# Editing a minibinder against a lytic transglycosylase

The target was the catalytic lytic transglycosylase from Pseudomonadota.

Target sequence: MRRRLGSIAIIAAGAWLACANARADCFDEAAKYQKVNPLILRAIAWQESRNRPDALNRNLNGSTDYGLMQINSVHLPALSRYGIGRDTLMEPCKSVYIAAWHLRQKMDRYGNTWQAVGAYHSETPALRDTYAKQIAAILAQWKLLPQPR

Starting minibinder: MELTEEEQEIQNNEIFEFFKSAVLYGMEELIEELIKSYKKNKKLYKRMMKYLKEKYPKYYEKFKDV

The structures and binding effects described here, however plausible, were predicted rather than measured.

## Trial 1: M27F

Introducing M27F into the binder raised its predicted affinity. In the loop after the binder's first helix, methionine had rested against target I40, T113 and W114. Phenylalanine kept these partners and also reached M107, N112 and V117, suggesting that the ring filled this largely hydrophobic patch more completely. The edit was carried forward.

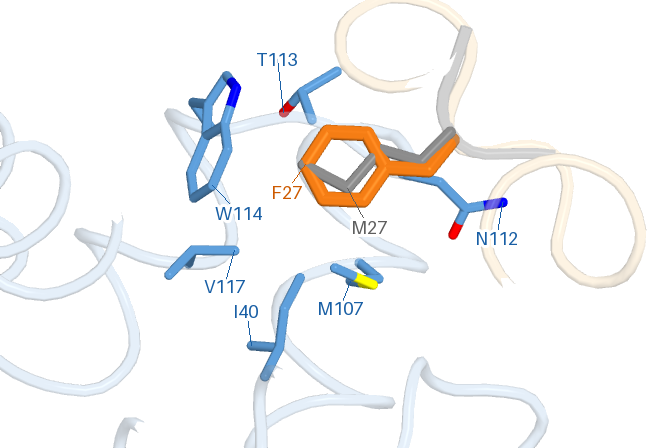
M27F, with the old side chain in gray, the new in orange, and target I40, M107, N112, T113, W114 and V117 in blue. The close-ups each come from a single predicted structure, whose polar contacts are dashed; the text goes by what most predictions agree on, which may be fewer bonds.

## Trial 2: S37K

The outcome of S37K for modelled engagement of the target was a large loss. Serine in the binder's second helix had sat against target P146, whereas the lysine variant could not be placed reliably. A long, charged side chain may have fitted poorly so close to the proline. Serine was retained.

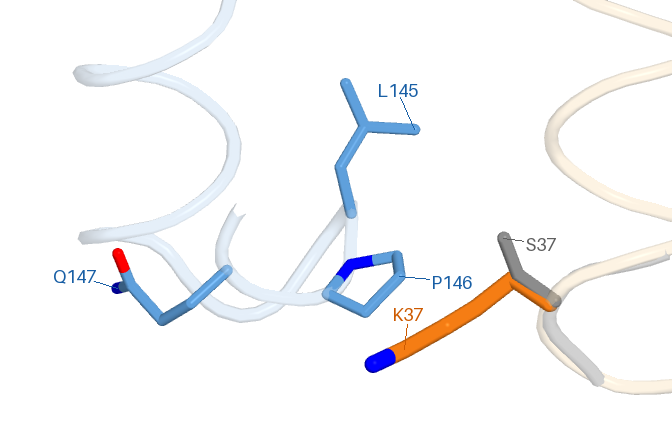
S37K laid onto the earlier design's pose, beside target L145, P146 and Q147.

## Trial 3: Y38W

Y38W resulted in a loss of predicted binding. Like tyrosine at this second-helix position, tryptophan hydrogen-bonded to the backbone of target L144 and lay against P146. It also added packing with target L144 and L145, while binder Y25 lost contact with target N37. These contacts did not clearly explain the decline, and the edit was dropped.

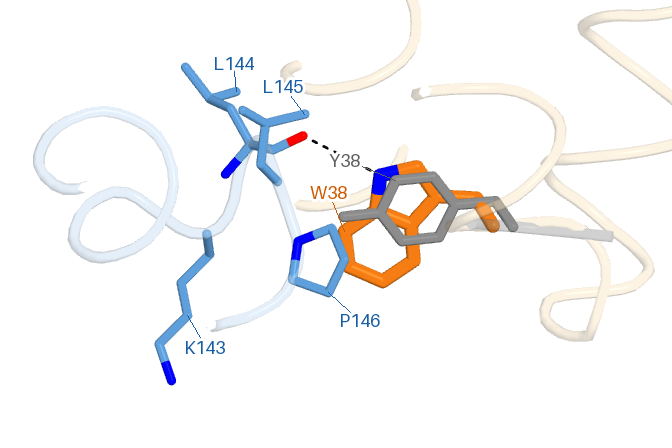
Y38W beside target K143, L144, L145 and P146.

## Trial 4: L30Q

Modelled with the target, the L30Q variant seemed a much weaker binder. Leucine in the second helix had only grazed target N37, W114 and L145, yet glutamine left no dependable binding pose. The leucine may have supported the binder's fold or the hydrophobic edge of the interface. It stayed.

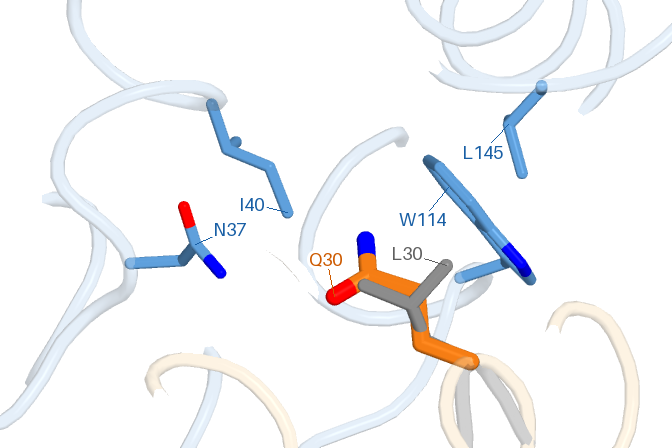
L30Q laid onto the earlier design's pose, near target N37, I40, W114 and L145.

## Trial 5: E29T

According to the model, E29T likely diminished binding sharply. Glutamate in the second helix had pressed against target T113 and W114 and hydrogen-bonded to the W114 backbone. Threonine, probably too short to make that bond, merely brushed this region, and binder Y25 lost contact with target N37. The edit was discarded.

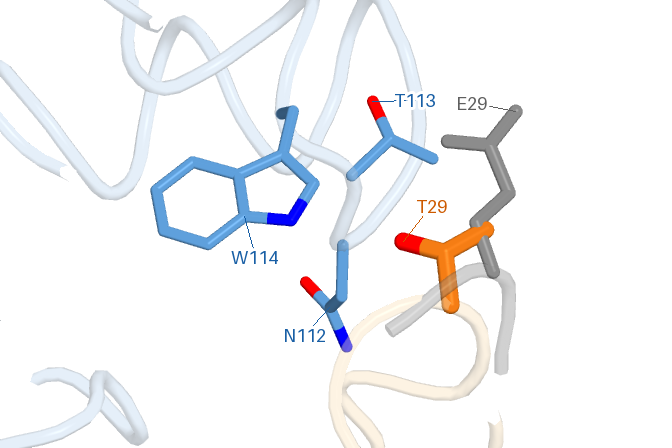
E29T beside target N112, T113 and W114.

## Trial 6: R47E

Introducing R47E left predicted affinity about the same. Neither residue made lasting contact with the target from this position in the third helix, which probably explained why a charge reversal was tolerated. The best design so far still carried only M27F.

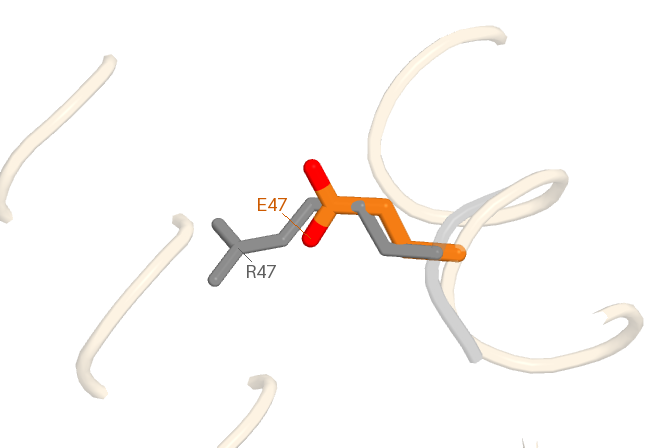
R47E, with no target residue near enough to be drawn.

## Trial 7: F18W

For computed engagement of the target, F18W was a large loss. From the first helix, phenylalanine had nestled among target N37, L39, L139, L144 and L145. Tryptophan gave no trustworthy pose, suggesting that its larger ring system did not fit this leucine-rich pocket. Phenylalanine was kept.

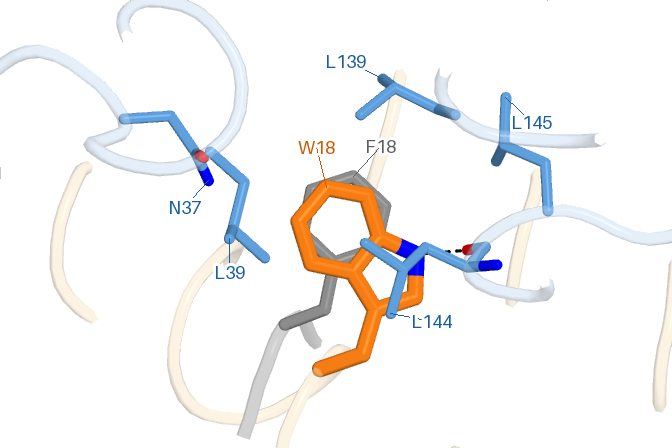
F18W among target N37, L39, L139, L144 and L145.

## Trial 8: Y38L

The outcome of Y38L was a loss of predicted binding. Leucine gave up tyrosine's hydrogen bond to the target L144 backbone and its packing against P146. Elsewhere, binder S21 gained a hydrogen bond to target N37 as binder Y25 lost that partner, and binder L30 replaced E33 against target L145. These shifts apparently failed to compensate, and tyrosine remained.

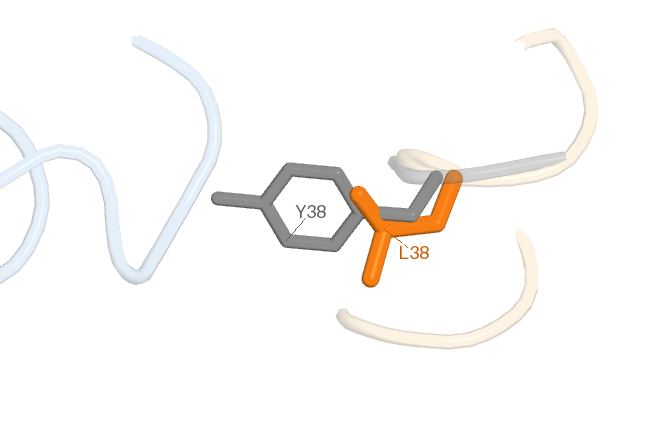
Y38L with the old binder laid onto the new pose and no target residue near enough to be drawn.

## Trial 9: E33Q

The E33Q variant, modelled in the complex, seemed no different as a binder. Glutamine preserved this second-helix position's packing against target L145 and added a hydrogen bond to W114. Binder Y38 gained a bond to the target K143 backbone and packing against L144, while binder Y25 lost contact with target N37. The extra bonds brought no evident benefit, and the edit was not adopted.

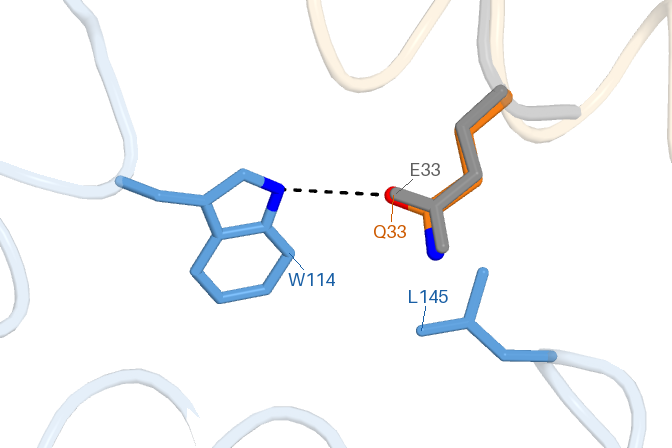
E33Q beside target W114 and L145.

## Trial 10: F18N

By the model's account, F18N likely weakened binding greatly. With a small polar amide replacing the ring among target L39, L139, L144 and L145, the binder found no reliable placement. Together with F18W, this suggested that the pocket required both hydrophobicity and a particular size. The edit was rejected.

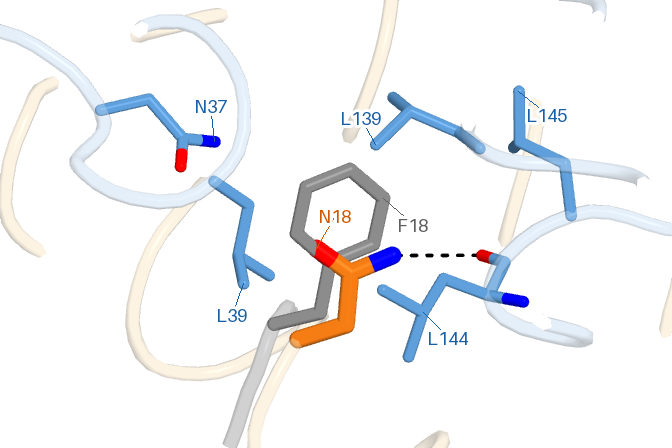
F18N among target N37, L39, L139, L144 and L145.

## Trial 11: Y25F

Introducing Y25F lowered predicted affinity steeply. This first-helix residue still lay against target K35, V36 and N37 and kept its backbone hydrogen bond to N112, while binder Y38 gained packing against target L144. The tyrosine hydroxyl appeared to matter, but the contacts did not show why. Tyrosine was retained.

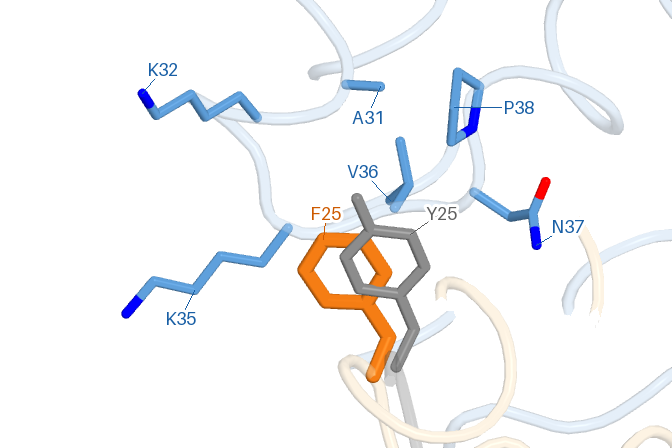
Y25F beside target A31, K32, K35, V36, N37 and P38.

## Trial 12: E14R

The outcome of E14R for modelled engagement was an improvement. Glutamate in the first helix had scarcely reached target L144. Arginine settled against it and hydrogen-bonded to the backbone of target W142, although binder Y38 lost its packing against target P146. Arginine's length and hydrogen-bond donors plausibly suited an exposed backbone carbonyl. E14R joined M27F in the best design so far.

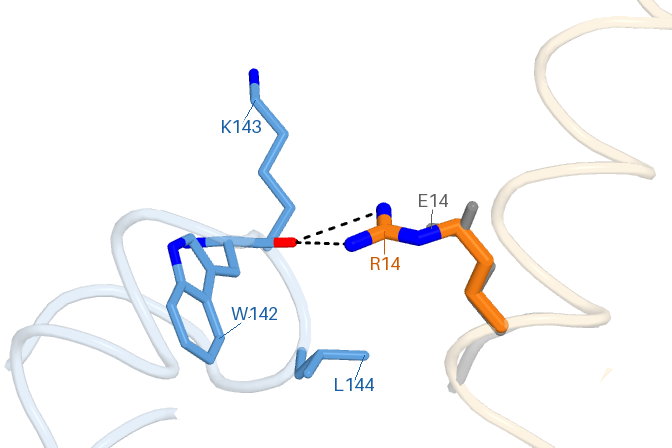
E14R beside target W142, K143 and L144.

## Trial 13: I15F

I15F brought a large loss of predicted binding. Isoleucine in the first helix had lightly touched target K143 and L144. Phenylalanine packed against both, but binder R14 lost its bond to the target W142 backbone. The bulkier ring may have displaced its neighbour, and it was not kept.

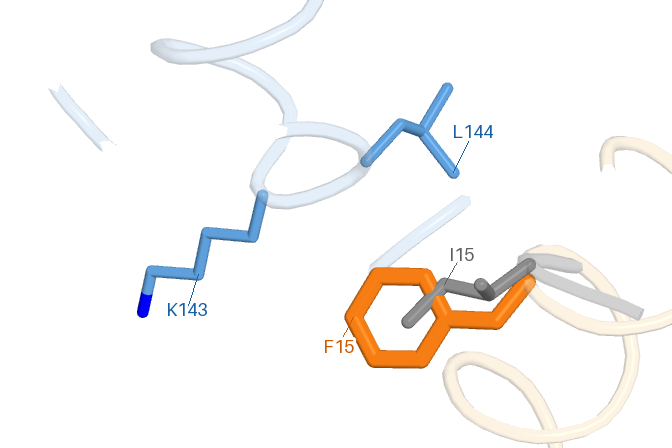
I15F near target K143 and L144, with the old binder laid onto the new pose.

## Trial 14: E33F

In the modelled complex, the E33F variant seemed a weaker binder. Phenylalanine leaned on target L145 as glutamate had, and binder Y38 regained contact with target P146. The contacts left the decline unexplained, and glutamate stayed.

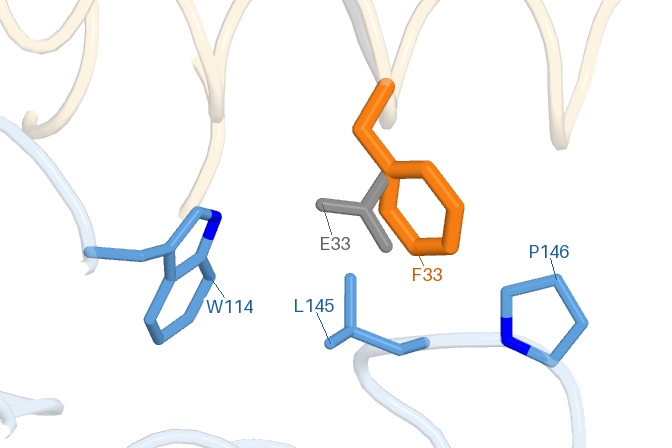
E33F beside target W114, L145 and P146.

## Trial 15: G26N

The model indicated that G26N likely enhanced binding. Both glycine and asparagine only skimmed target N112 from the binder's loop, so no new contact accounted for the gain. Replacing flexible glycine may have steadied the loop bearing F27. The edit was carried forward with M27F and E14R.

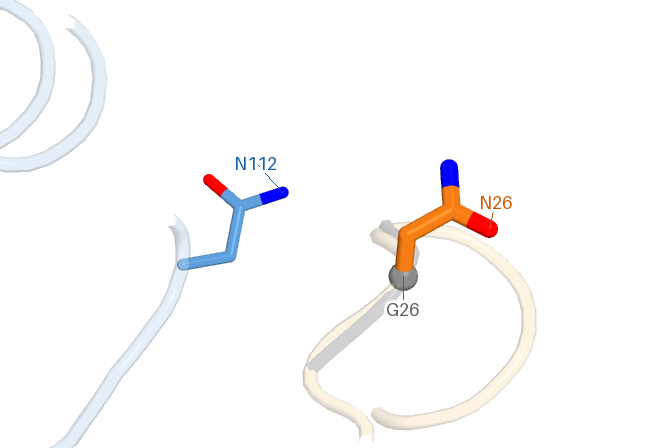
G26N beside target N112.

## Trial 16: E29T

Introducing E29T into the updated binder again lowered predicted affinity sharply. Glutamate's packing against target T113 and W114 and its bond to the W114 backbone gave way to a glancing contact with W114. The repeated loss supported the inference that glutamate's reach mattered, and it was retained.

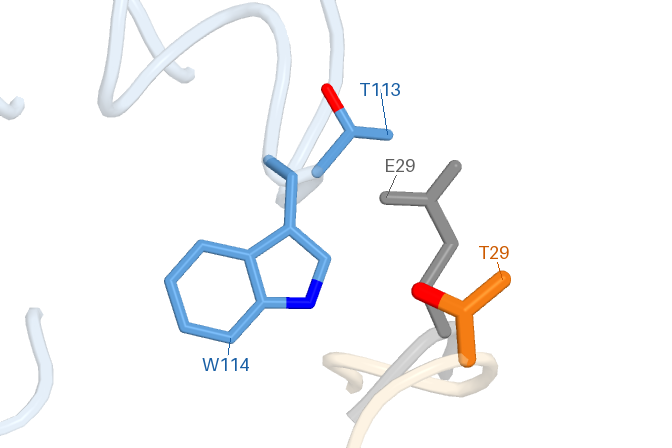
E29T beside target T113 and W114.

## Trial 17: E33Q

Retried on the best design so far, E33Q made no real change to predicted engagement. Glutamine again kept the packing against target L145 and added a hydrogen bond to W114, perhaps merely replacing one to water. The edit was left out.

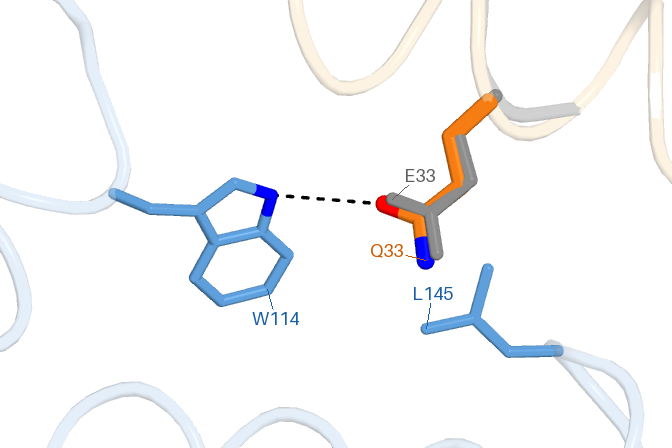
E33Q near target W114 and L145.

## The final design: E14R+G26N+M27F

The best design overall combined E14R+G26N+M27F. It was predicted to bind far better than the starting design, and its interface was modelled with confidence.

Final sequence: MELTEEEQEIQNNRIFEFFKSAVLYNFEELIEELIKSYKKNKKLYKRMMKYLKEKYPKYYEKFKDV

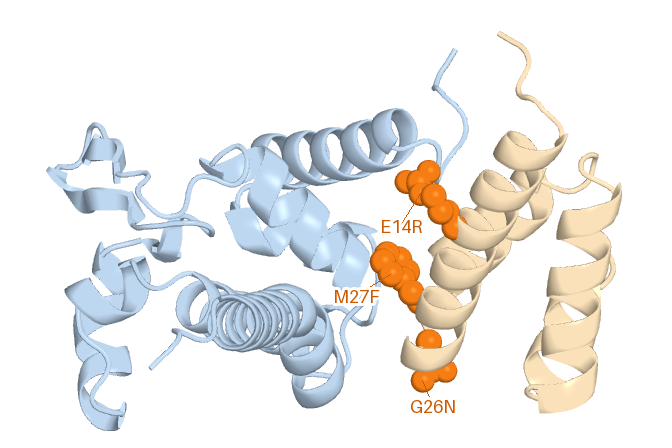
The final complex, with the target in pale blue, the binder in pale orange and the side chains of E14R+G26N+M27F as orange spheres.

## What this target wanted from a binder

The predictions favored two phenylalanine anchors on the binder: F18 among target L39, L139, L144 and L145, and F27 against target I40, M107, W114 and V117. Around them, they favored long side chains able to hydrogen-bond to the target's backbone, with binder R14 reaching target W142, E29 reaching W114, and Y38 reaching L144. Binder Q11 also bonded to the target K143 backbone, and binder L34 rested against target L145, though neither was varied.

For less visible reasons, the predictions preferred binder Y25 with its hydroxyl, N26 over glycine, and hydrophobic L30. Binder position 33 accepted glutamate or glutamine but fared worse with phenylalanine.

They disfavored extra bulk at binder positions 15, 18 and 38, lysine at 37, polar amides at 18 and 30, and shorter side chains that gave up the backbone bonds at 29 and 38. Additional contacts alone did not ensure better predicted binding, which seemed to depend on side chains fitting their sites while preserving the bonds around them.